Designing a minibinder for a Hymenobacter YrhA family protein

The starting design is a 63-residue minibinder that lays its first two helices against the target, a YrhA family protein from Hymenobacter. All structures and binding outcomes here are computed predictions, with no experimental measurements behind them.

Target: MNSTIQHLLAAVLLDQTEAKEPQQAALPKAEQEAFGHRVAQLFEYALPLSYLDILGQTDGLDCNGVVLYASRLYTKNERFSLQGFVEANILLRGYQPNRYFLYFAESGMDFYRHNLQTGKFEISARIGGTVFDSFETAEELFTQVLNHILGKYGEEEDDDK

Starting design: SRPLTPEEQAMVELAKELMQEIKEMEEDGDDSPAAQRLKAMLAQILEIMPNNVSEPEFMEALQ

On the binder's first helix, P6 and A10 rest against target L42, M11 and L14 meet target I90, and E7 forms salt bridges with target R93 and R99. On its second helix, M41, Q44, I45 and I48 gather around target L91, while R37 and L38 reach the target strands carrying S81 and T75. Each candidate makes replacements in the binder and is compared with the best design so far.

Candidate 1. What do E7→R and E21→Y do in the first helix?

Prediction: Binding is expected to be much weaker. No reliable pose emerges, so the new contacts are unknown. Binder E21 had a hydrogen bond to target T75, and E7 paired with target R93 and R99, which would plausibly repel an arginine.

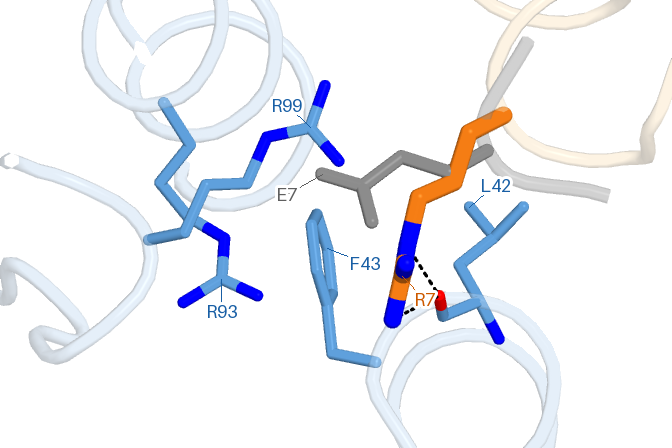
E7→R, with the old side chain gray, the new one orange, and target L42, F43, R93 and R99 blue. These views use one predicted model apiece and draw its polar contacts as dashes; the text goes by what most predictions agree on, which may be fewer bonds.

Candidate 2. How do P6→D and E7→I fare, early in the same helix?

Prediction: Predicted binding is essentially unchanged, and the starting design stays. Isoleucine trades the salt bridges for nonpolar contact with target L42 and F43, while aspartate only grazes target Q41 and L42. That packing, or a new salt bridge from binder E24 to target K76, may offset the losses.

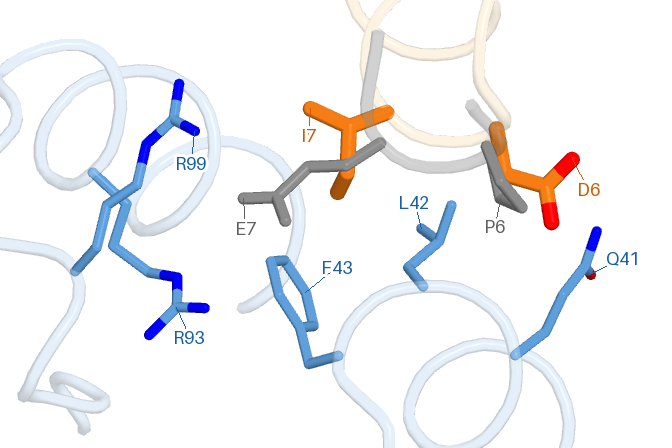
P6→D and E7→I beside target Q41, L42, F43, R93 and R99.

Candidate 3. What about P6→V with E7→H?

Prediction: This candidate is predicted to bind more weakly. Valine scarcely reaches target L42. Histidine hydrogen-bonds to the backbone of target I90 but keeps neither the salt bridges nor the contact with target F43, apparently a poor exchange.

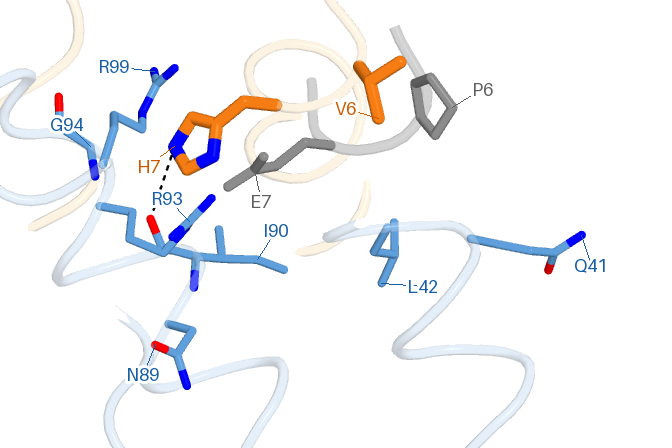
P6→V and E7→H with target L42, I90, R93, G94 and R99.

Candidate 4. What follows from E21→R in the first helix, with A34→S and R37→F in the second?

Prediction: Predicted affinity rises, and all three replacements are carried forward. Where alanine only brushed the target, binder S34 hydrogen-bonds to target S81 and the backbone of target E78 and F80. Binder F37 gives up arginine's hydrogen bond to target S81 and lies against target L73, S81 and Q83. Binder R21 loses the hydrogen bond to target T75, so positions 34 and 37 are the likelier contributors, though neither is tested alone.

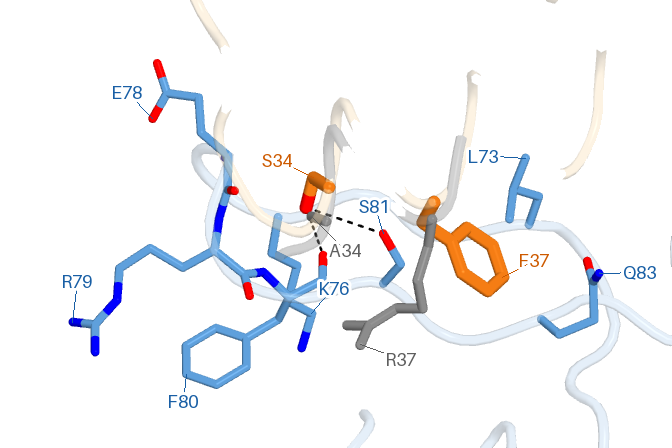
A34→S and R37→F among target L73, E78, F80, S81 and Q83.

Candidate 5. What happens with D30→E in the connecting loop and I48→V in the second helix?

Prediction: Predicted affinity holds about level, and neither replacement is kept. Glutamate touches target E78, bringing like charges together. The shorter valine retains target G94 and Y95 but loses target L91, whose backbone gains a hydrogen bond from binder Q44. These effects may cancel.

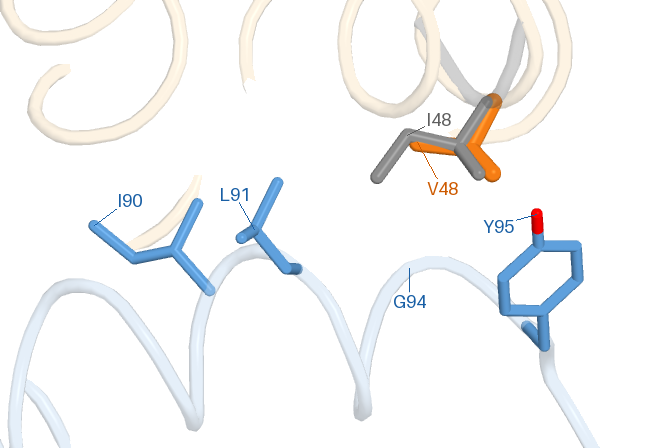
I48→V near target I90, L91, G94 and Y95.

Candidate 6. How does the design respond to E7→Y, S34→H and F37→L?

Prediction: Predicted binding is greatly reduced. Tyrosine lies against target F43 and I90 and finds backbone hydrogen bonds, but cannot form salt bridges. Histidine loses serine's bonds to target F80 and S81, and leucine makes only a glancing contact with target S81. Any of these losses could contribute.

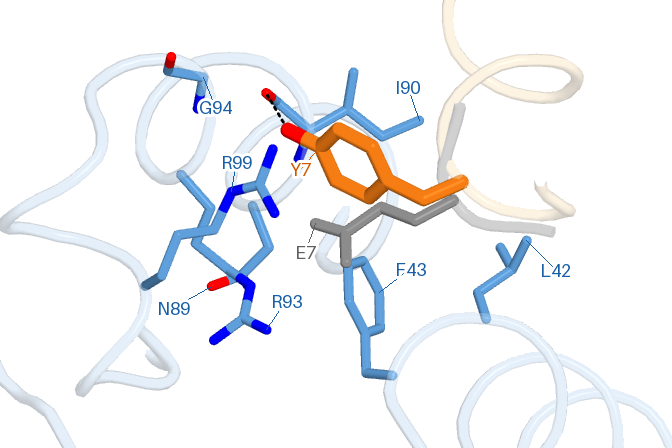
E7→Y with target F43, I90, R93, G94 and R99.

Candidate 7. What is the effect of E7→D with A10→R?

Prediction: This is a much poorer predicted binder. The shorter aspartate still pairs with target R99 but loses target R93 and F43, suggesting that charge alone cannot stand in for glutamate. Arginine lies against target L42 and I90, and its bulk may help explain why binder P6 loses its contact there.

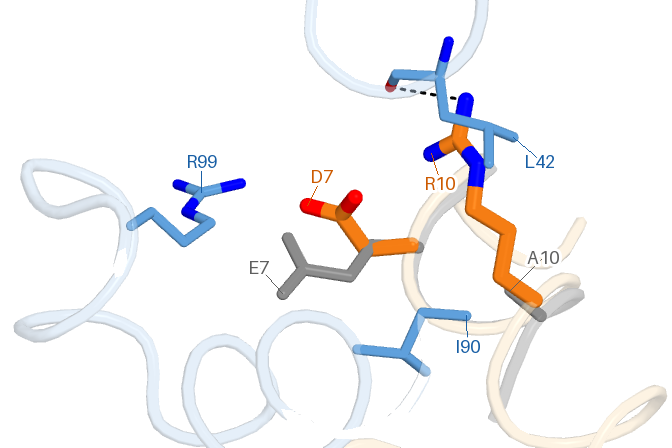
E7→D and A10→R near target L42, I90 and R99, with the old binder overlaid on the new pose.

Candidate 8. What do D30→H, S32→A and S34→M do where the loop enters the second helix?

Prediction: Predicted affinity falls. Binder position 30 has no lasting contact either way, and alanine loses the contact of binder S32 with target E78. Methionine leans on target T75 and S81 without the hydrogen bonds of binder S34, a plausible cost beside exposed target backbone.

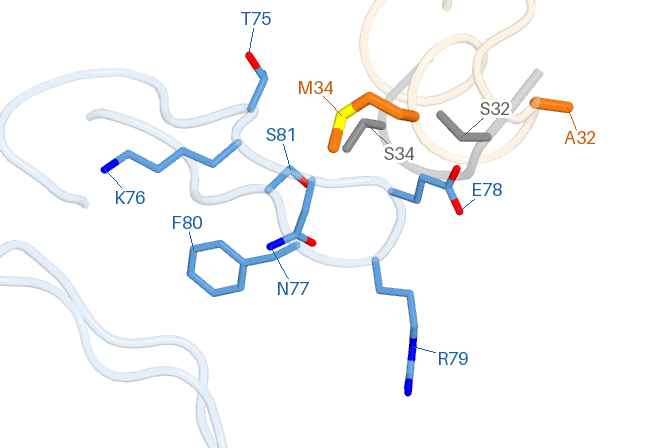
S32→A and S34→M along target residues T75 to S81.

Candidate 9. What comes of combining P6→R, E7→M and M41→I?

Prediction: The design is predicted to bind far more weakly. Its placement is too uncertain to supply an explanation. The replacements remove the charge that paired with target R93 and R99, and alter side chains that rested on target L42 and L91.

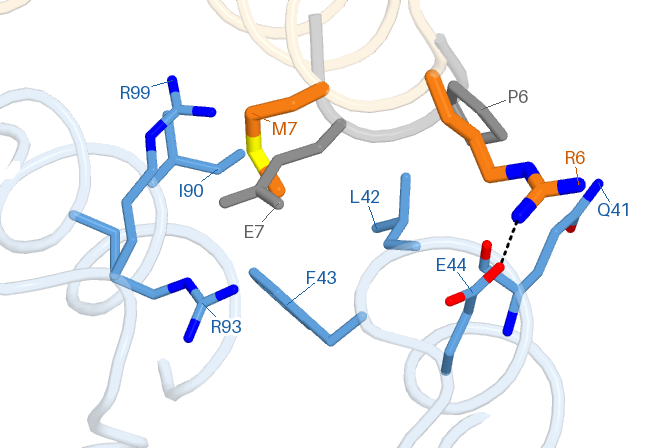
P6→R and E7→M with target L42, F43, I90, R93 and R99.

Candidate 10. How do A10→S, F37→Y and I45→K fare together?

Prediction: Predicted affinity falls steeply, with no dependable pose. The old side chains met target L42, L73 and L91, respectively. Each replacement is more polar, which may suit these leucines poorly, but their separate effects are unknown.

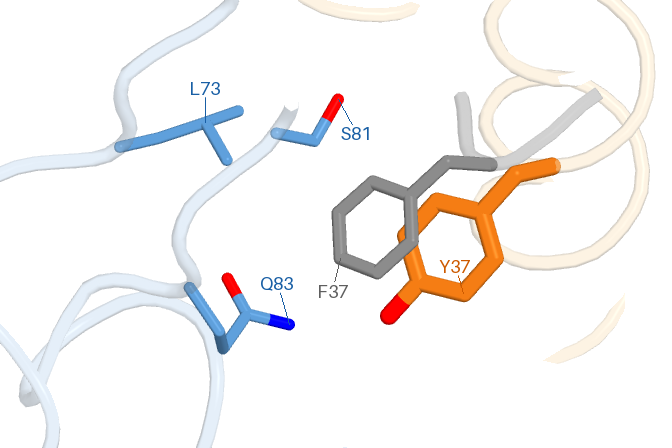
F37→Y, overlaid on the earlier design's pose, beside target L73, S81 and Q83.

Candidate 11. What about L14→Y in the first helix and E47→I in the second?

Prediction: Predicted binding is sharply reduced. Tyrosine keeps leucine's contact with target E87 but loses target I90. Isoleucine cannot make the hydrogen bond that binder E47 forms with target Y95 in the best design so far. The lost packing and the lost bond may both matter.

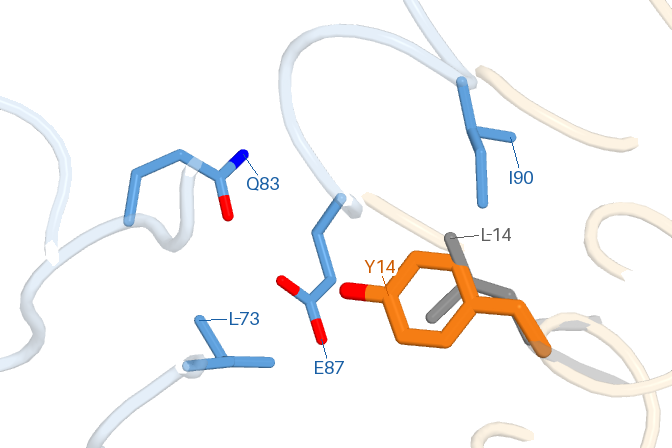
L14→Y near target L73, Q83, E87 and I90.

Candidate 12. What happens when M41→D and Q44→E add acidic groups to the second helix?

Prediction: The result is a poorer predicted binder. Methionine spanned target L73, E87 and L91; aspartate keeps only the last, while adding a hydrogen bond to target Q83. Binder E44 still meets target L91, but binder E47 loses its bond to target Y95. Charge is probably costly beside these leucines and the acidic target E87.

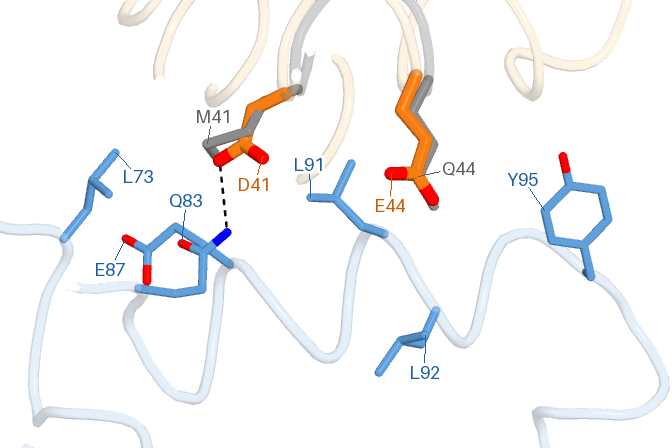
M41→D and Q44→E among target L73, Q83, E87, L91 and Y95.

Candidate 13. What do the neighboring replacements A10→L and M11→G do?

Prediction: Modelled affinity drops a long way. Leucine reaches target L42 and I90, but glycine gives up nearly all of methionine's contact with the latter, and binder P6 loses the former. Glycine's flexibility may also weaken the helix.

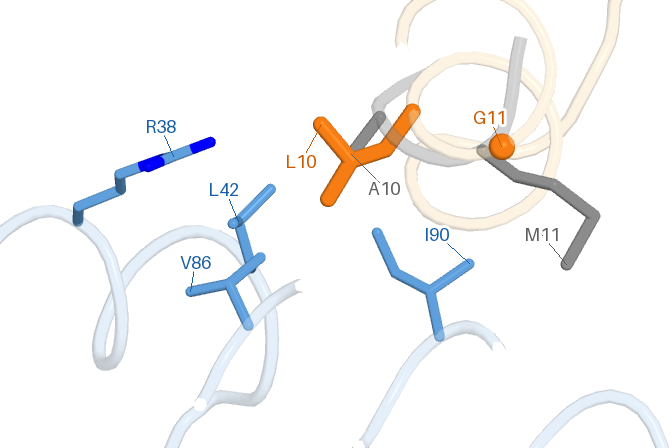
A10→L and M11→G beside target R38, L42, V86 and I90.

Candidate 14. How does P6→E combine with M41→A?

Prediction: The pair makes a far poorer predicted binder, which cannot be placed reliably. Alanine is presumably too short to span target L73, E87 and L91 as methionine did, though glutamate beside target L42 may contribute too.

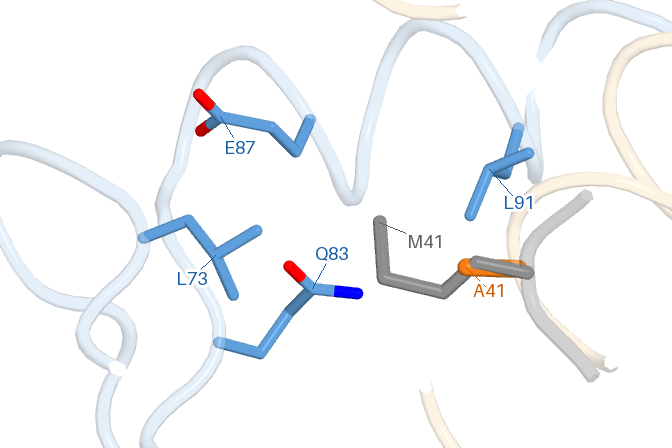
M41→A, overlaid on the earlier design's pose, with target L73, Q83, E87 and L91.

Candidate 15. What follows from E24→P in the first helix and M59→E in the third?

Prediction: This candidate is predicted to bind more tightly, and both replacements are carried forward. Neither position is in sustained contact with the target, before or after. Binder R21 now settles against target T75, but the contacts do not clearly explain the gain.

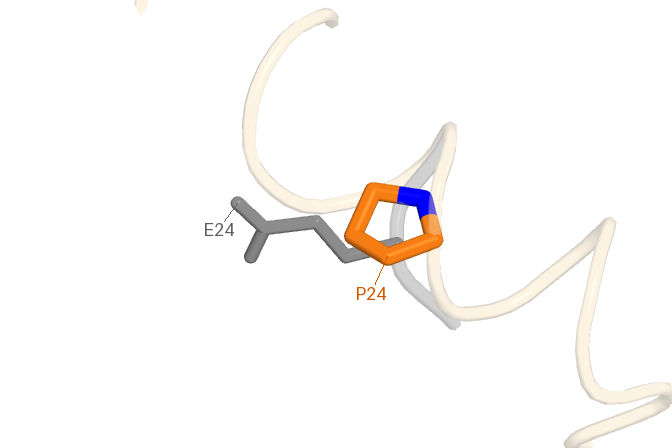
E24→P, with no target residue near enough to draw.

Candidate 16. What is the effect of S34→I, Q44→W and I48→L along the second helix?

Prediction: Predicted binding is reduced. Isoleucine touches target T75 and E78 to F80 but loses serine's hydrogen bonds. Tryptophan and leucine both retain target L91 and lose target Y95, as does binder E47 its bond to that tyrosine. The added nonpolar bulk apparently does not repay these losses.

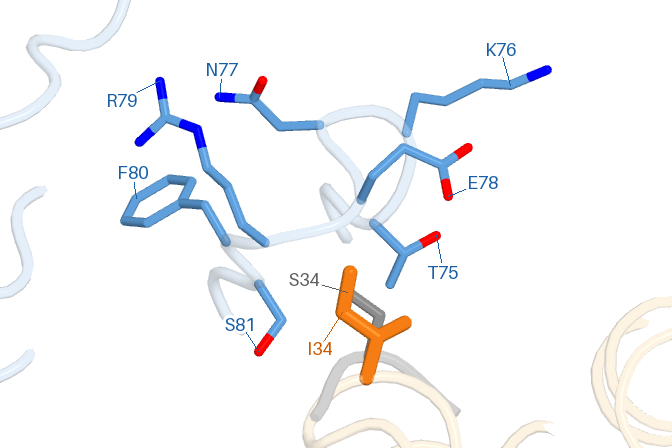
S34→I along target residues T75 to S81.

The best design overall is candidate 15, which carries E21→R, E24→P, A34→S, R37→F and M59→E. It is predicted to bind more tightly than the starting design, with a confidently modelled interface.

Final design: SRPLTPEEQAMVELAKELMQRIKPMEEDGDDSPSAQFLKAMLAQILEIMPNNVSEPEFEEALQ

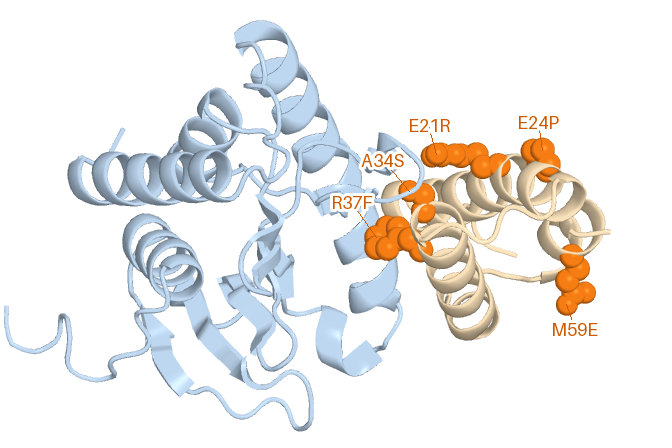
The whole final complex, with the target pale blue, the binder pale orange, and side chains that differ from the start as orange spheres.

Against this target's helices, the predictions favor mostly nonpolar side chains: compact binder P6 and A10 at target L42, binder M11 and L14 at target I90, and binder M41, I45 and I48 around target L91. Polar partners border this patch, with binder E47 at target Y95 and binder E7 at target R93 and R99. Isoleucine is tolerated at binder position 7, at least alongside P6→D.

At the target's strands and their connecting loop, the predictions favor a small hydrogen-bonding serine at binder position 34 and a phenylalanine at 37. They disfavor combinations that enlarge binder residue 34, strip back methionine 11 or 41, or add charge around target L91. Because every candidate changes several residues, each preference remains an inference.